The starting design was a 66-residue helical minibinder against vacuolar protein sorting-associated protein 29 (Vps29) from Schizosaccharomyces. It sat with its first two helices across a patch made mostly of the target's strands.

Target sequence: MLVLVIGDFHIPNRSPKLSEKFRQLLVPGKINQIICLGNLTSPSIYDYLKHVCADLKLVRGAYDIENKSPIAGKLILGSFKVAYTSGHLIVPQDSPEALSILAREMDADIVLYGNTHKFSAFELDNCFFVNPGSATGAPTVSAANDDTKITPSFVLMDVQGAVLILYVYRIFDGEVRVEKMQYRKPE

Starting binder: GPRYSEYSHIYLIILAREIREFLRENHPELLDRFEELFDREIEENFDEFERVARRLERILDELKAQ

On the binder's first helix, H9, I10 and I13 covered a hydrophobic area that included target L2, L25 and Y169, while R17 and R20 formed salt bridges with target D158. From the second helix, F38 and I42 rested on target Y167, and E35 and D39 paired with target K180. All structures and binding changes here were computed, and none was measured. Each mutant was made from the best design so far, which I call the reference, and mutations always refer to the binder.

The first mutant was R24M+E35L. R24 on the first helix had hydrogen bonded to target Q160, and E35 on the second had bridged to target K180. According to the prediction, the pair made the binder far worse at holding the target, and it was dropped. No reliable pose emerged. Both mutations traded charge for a hydrophobic side chain, but their effects could not be separated.

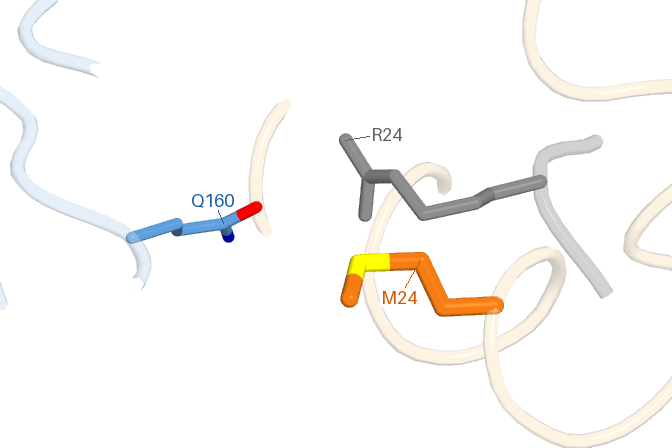
R24M beside target Q160, with the old side chain in gray, the new one in orange and target residues in blue. In every panel, a dashed line is a polar contact in that particular model; the text goes by what most predictions agree on, which may be fewer bonds.

I10L+Y11S changed neighbors on the first helix. I10 had packed against target L25, L26 and L156, while Y11 had no consistent contact. The computed verdict was beneficial, and this became the reference. L10 now lay against target K30 and I31, and S11 grazed that lysine. Leucine's different branching or the removal of a bulky tyrosine may have helped the helix settle against this target loop.

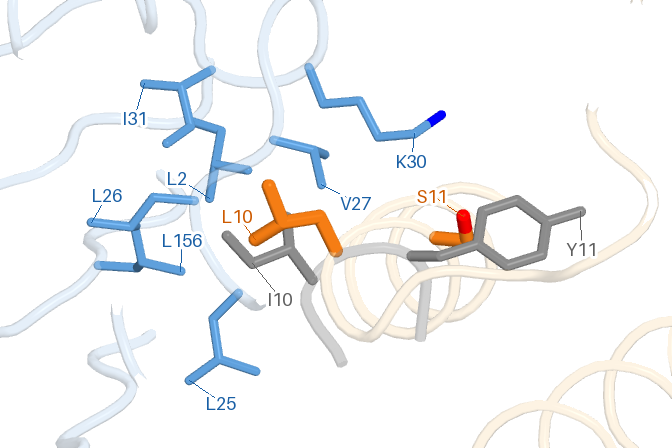
I10L+Y11S with target L2, L25, L26, V27, K30, I31 and L156.

S8D altered a loop residue just before the first helix, where serine had only brushed target V27 and K30. Binding was expected to increase relative to the reference, so the mutation was kept. D8 packed against both residues and formed a salt bridge with the lysine, which also gained a hydrogen bond from binder S11. The new charge pair probably helped hold that flexible side chain in place.

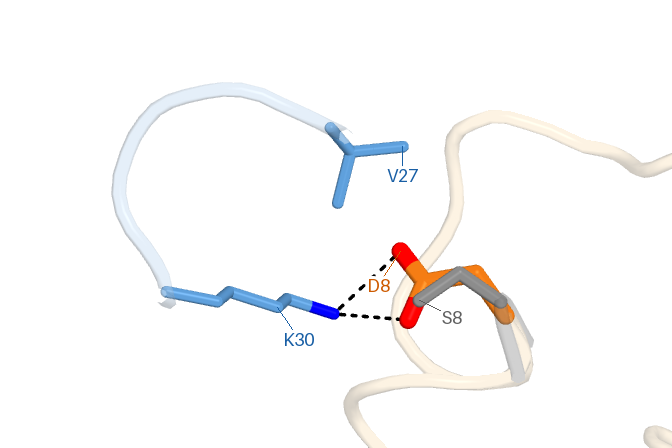
S8D next to target V27 and K30.

In P2H+R20Y, the proline near the binder's N-terminus had rested on target Q24. R20 had touched target I165 and hydrogen bonded to target Y167, while lying near the like charge of target K180. Predicted binding worsened, and the reference stayed. H2 made no lasting contact, Y20 packed on target I165 and K180 and hydrogen bonded to the latter, and a hydrogen bond to target Q160 passed from binder E21 to R24. Relieving the apparent repulsion was not enough, although either mutation could have caused the loss.

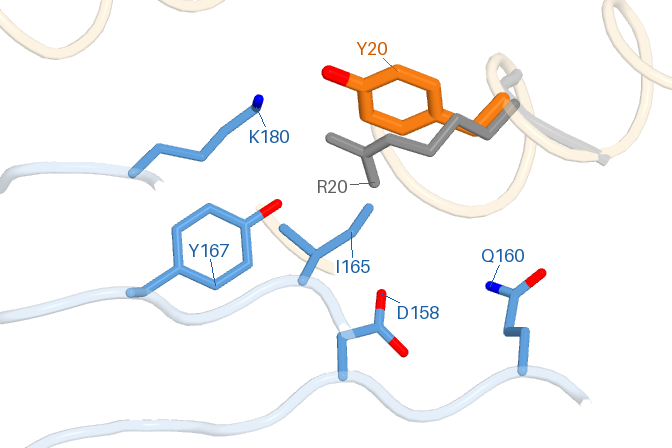
R20Y among target D158, Q160, I165, Y167 and K180.

A16M enlarged a first-helix residue that had been at the edge of contact with target Y167. The prediction left the binder no better or worse at holding the target, so alanine stayed. Methionine reached the tyrosine no better, while binder F38 lost its packing on target Y167 and K180, and binder F46 lost target Y169. The extra bulk seemed to nudge its neighbors without adding an interaction.

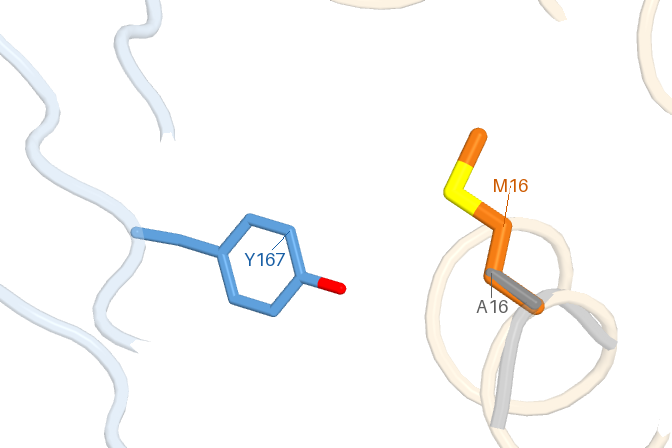
A16M near target Y167.

I13T+R17E changed positions one turn apart on the first helix. I13 had packed on target Y167, and R17 had lain along target D158 and Q160, bridging to the aspartate. The computed effect was severely detrimental, and the mutant was discarded. It had no trustworthy pose. Threonine offered less hydrophobic surface and glutamate would have faced another acid, so both were plausible causes.

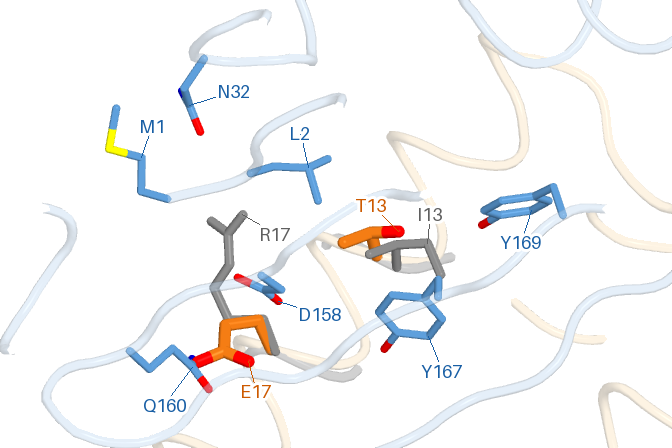
I13T+R17E laid onto the earlier design's pose, with target residues including L2, D158, Q160 and Y167.

R24N shortened an arginine that, in this reference, only skimmed target Q160. Binding was expected to stay level, and the mutation was not adopted. Asparagine made no regular contact, which suggested that the arginine had contributed little. Losing it alone was therefore an unlikely explanation for the R24M+E35L result.

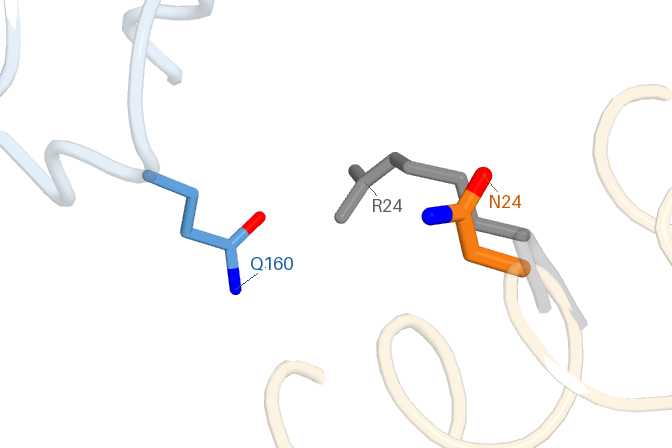
R24N near target Q160.

D8Y+H9Y put two tyrosines at the start of the first helix. D8 had touched target V27 and paired with target K30, while H9 had packed on target L25 and Y169 and hydrogen bonded to the latter. The modelled verdict was much worse binding, and neither was kept. The binder could not be placed with confidence. Loss of the salt bridge, crowding at the histidine's site, or both might have been responsible.

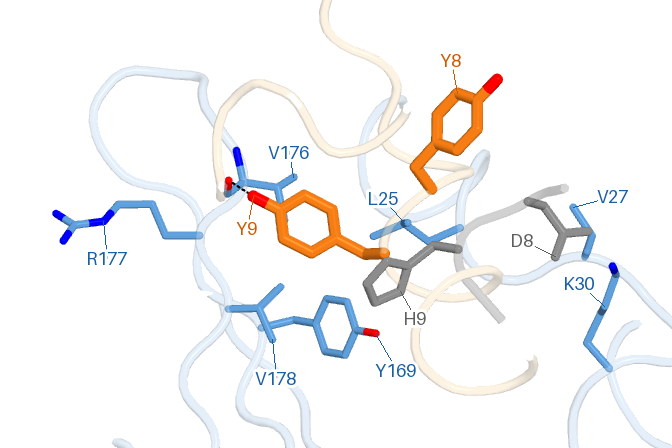
D8Y+H9Y with target residues including L25, V27, K30 and Y169.

A53G removed a methyl group from the third helix, at a position with no stable target contact. According to the prediction, it made the binder better at holding the target, and it joined the reference. Glycine made no contact either, and binder F46 lost its packing on target Y169. The contacts did not explain the gain, and since glycine usually destabilizes helices, I would not generalize from it.

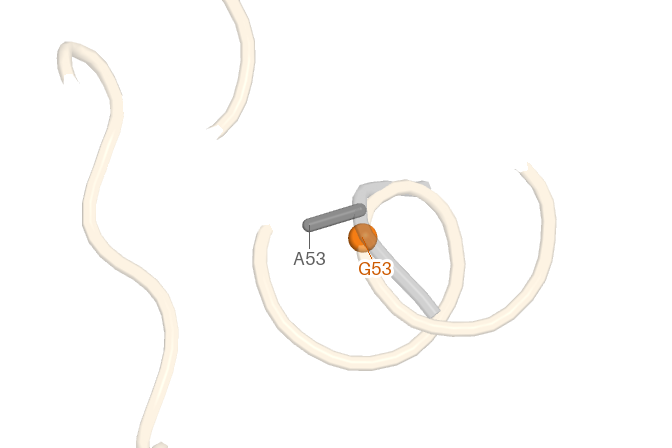
A53G, with no target residue close enough to be drawn.

I14L+I42L swapped isomers on two helices. I14 on the first had packed against target K30, and I42 on the second against target Y167 and V178. The mutant was computed to be beneficial and became the reference. Both leucines kept the same partners, so the gain may have come from a finer fit or from leucine's greater preference for helices.

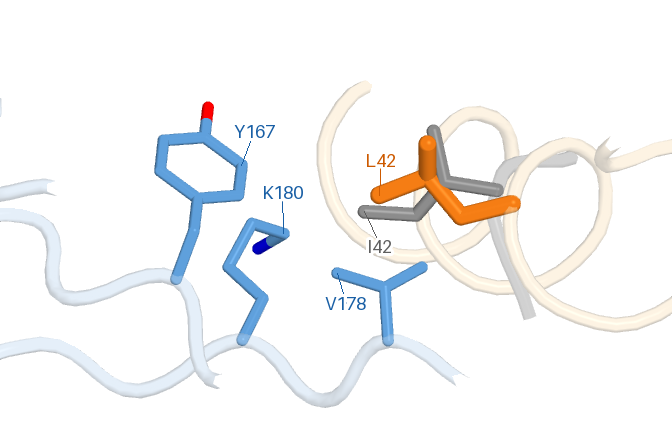
I42L with target Y167, V178 and K180.

I13H placed a polar ring where isoleucine had packed on target L2 and Y167. Binding was expected to fall sharply relative to the reference, and isoleucine was retained. Yet histidine kept both partners, reached target L156 and hydrogen bonded to target Y169, while binder F38 lost target K180. Burying polar nitrogens in this hydrophobic spot probably cost more than the new bond returned.

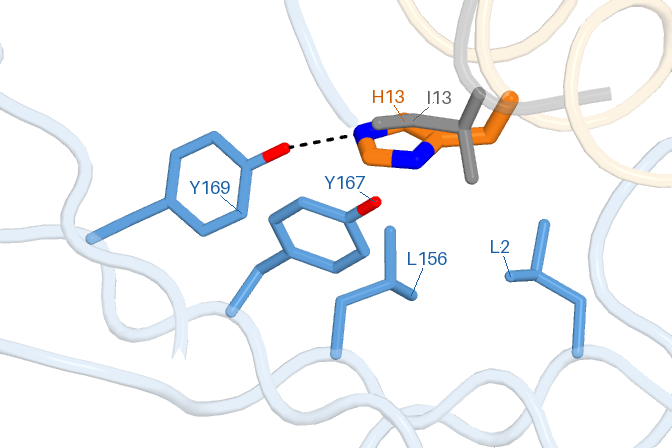
I13H among target L2, L156, Y167 and Y169.

L14I restored the original residue where leucine had rested on target K30. Predicted binding held steady, and the reference kept leucine. Isoleucine touched the same lysine, while binder E21 gained a hydrogen bond to target Q160 and binder R20 lost its bridge to target D158. Since either isomer served here, I42L was the likelier source of the earlier paired gain.

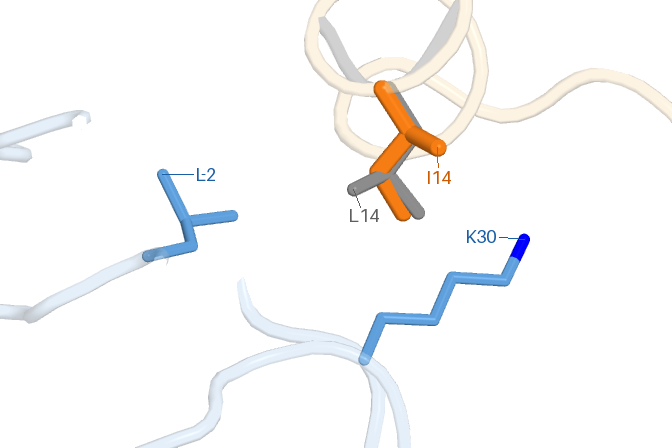
L14I beside target L2 and K30.

R20W replaced an arginine that had bridged to target D158 and packed on target I165, close to target K180. The prediction made the binder worse at holding the target, so it was set aside. Tryptophan touched only target Q160, and binder I13 and R17 lost packing on target L2 and D158, respectively. Together with the R20Y-containing mutant, this suggested that a flexible cation suited the site better than a bulky ring.

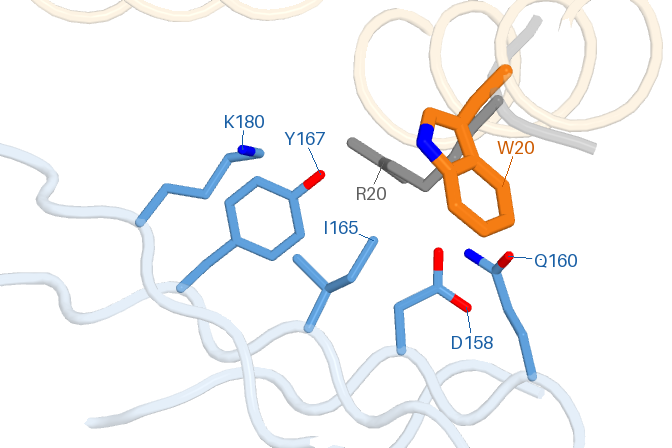
R20W among target D158, Q160, I165, Y167 and K180.

D8V removed the acid that had touched target V27 and paired with target K30. The computed verdict was detrimental, and aspartate stayed. Valine packed on the lysine but could not form a salt bridge. Binder S11 also lost its hydrogen bond to that residue, and binder L10 lost target V27. With both serine and valine faring worse than aspartate, the negative charge appeared to matter.

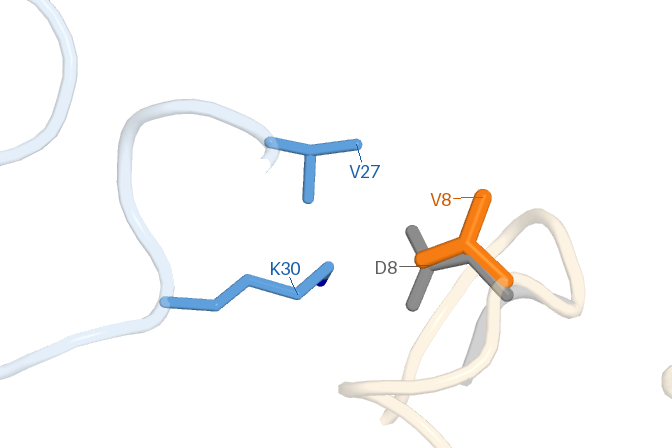
D8V next to target V27 and K30.

F46L trimmed a residue in the loop after the second helix, where the ring had spanned target L25, V176 and V178. Binding was expected to decrease, so the reference was unchanged. Leucine kept both valines but no longer reached target L25, and a new hydrogen bond from binder E21 to target Q160 did not compensate. The patch apparently needed the larger side chain.

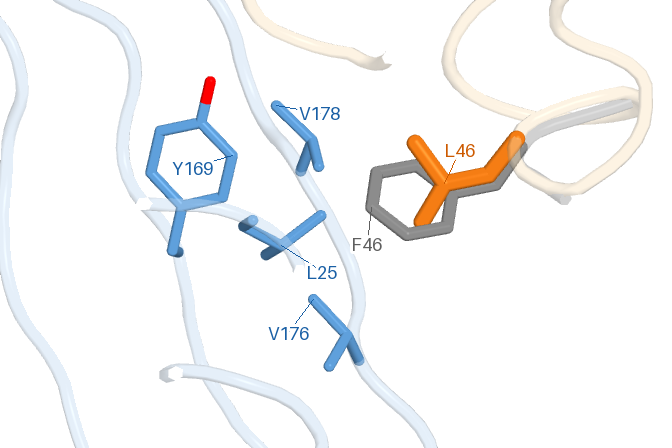
F46L with target L25, Y169, V176 and V178.

I13L changed the branching of the residue lying on target L2 and Y167. The modelled verdict was steady binding, and the mutation was not carried forward. Leucine kept only the tyrosine, and binder R20 lost its bridge to target D158. Set against the histidine result, this suggested that hydrophobic character mattered more here than exact shape.

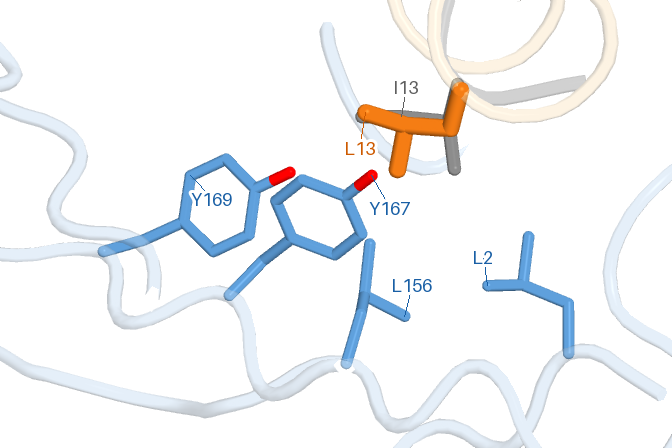
I13L among target L2, L156, Y167 and Y169.

In R17I+F49M, R17 had packed on target D158 and Q160 and bridged to the aspartate, while F49 on the third helix had just grazed target L25. According to the prediction, the binder became far worse at holding the target, and both mutations were rejected. I17 touched the aspartate without balancing its charge, and M49 made no persistent contact. The lost salt bridge was the obvious suspect, though F49M might also have disturbed the binder's own packing.

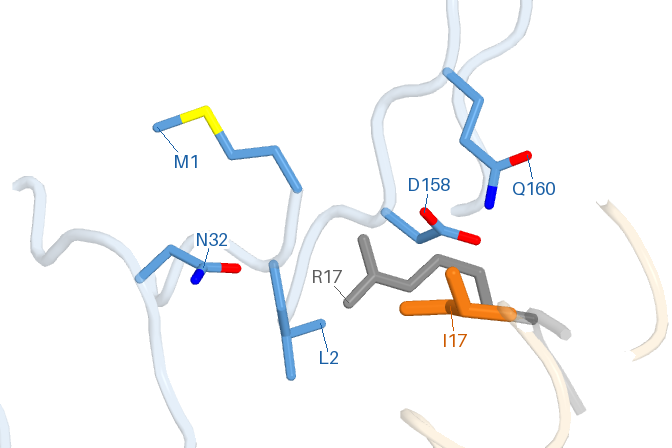
R17I with target M1, L2, N32, D158 and Q160.

E35W put a large ring on the second helix, where glutamate had paired with target K180. The computed effect was inconsequential, and glutamate stayed. Tryptophan spread over target I165, K180, M181 and Q182, with a hydrogen bond involving backbone at the lysine. New packing seemed to offset the lost salt bridge. The site evidently did not require an acid, which left the large R24M+E35L loss unexplained.

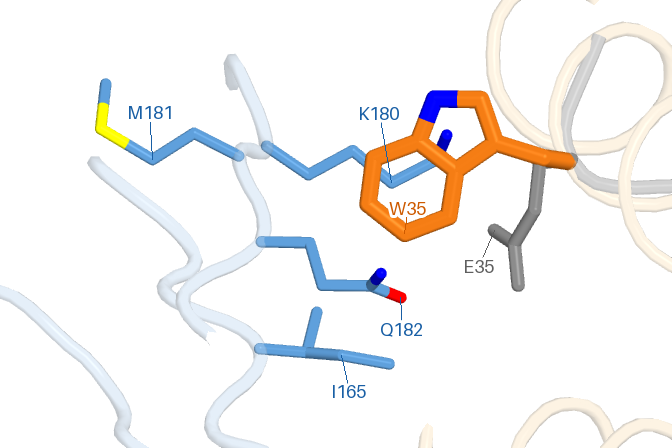
E35W against target I165, K180, M181 and Q182.

The best design overall carried S8D+I10L+Y11S+I14L+I42L+A53G. It had a confidently modelled interface and was predicted to bind far better than the start.

Final binder: GPRYSEYDHLSLILLAREIREFLRENHPELLDRFEELFDRELEENFDEFERVGRRLERILDELKAQ

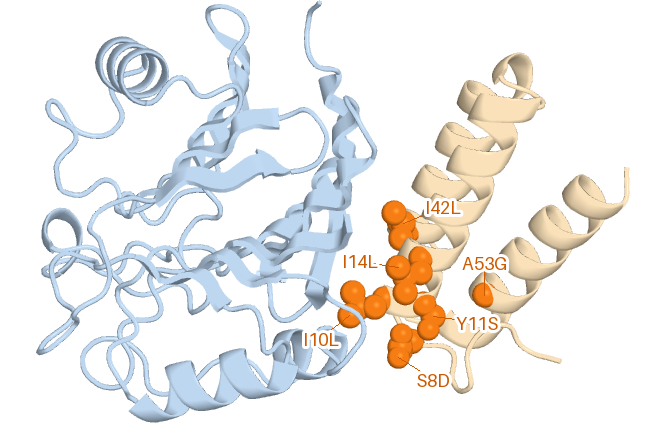
The whole final complex, with the target in pale blue, the binder in pale orange and side chains differing from the start as orange spheres.

For this target, the predictions favored a hydrophobic center flanked by matched charges. In the center, that meant isoleucine or leucine at binder position 13 against target Y167, phenylalanine at 46 across target L25, V176 and V178, and probably leucine at 42. Binder H9 on target Y169 and F38 on target Y167 also carried the interface, though neither was varied alone. On one flank, target K30 was best served by aspartate at binder position 8, supported by the L10 and S11 pair and either leucine or isoleucine at 14. On the other, target D158 favored the binder's arginines at 17 and 20, although 17 was only changed in double mutants.

Binder positions 16, 24 and 35 each tolerated a substitution without predicted gain. The predictions argued against a polar residue at 13, an aromatic at 20, a smaller side chain at 46, and removing the charge at 8 or 17. Extra contacts alone were a poor guide, since I13H and E35W both added them without improving predicted binding.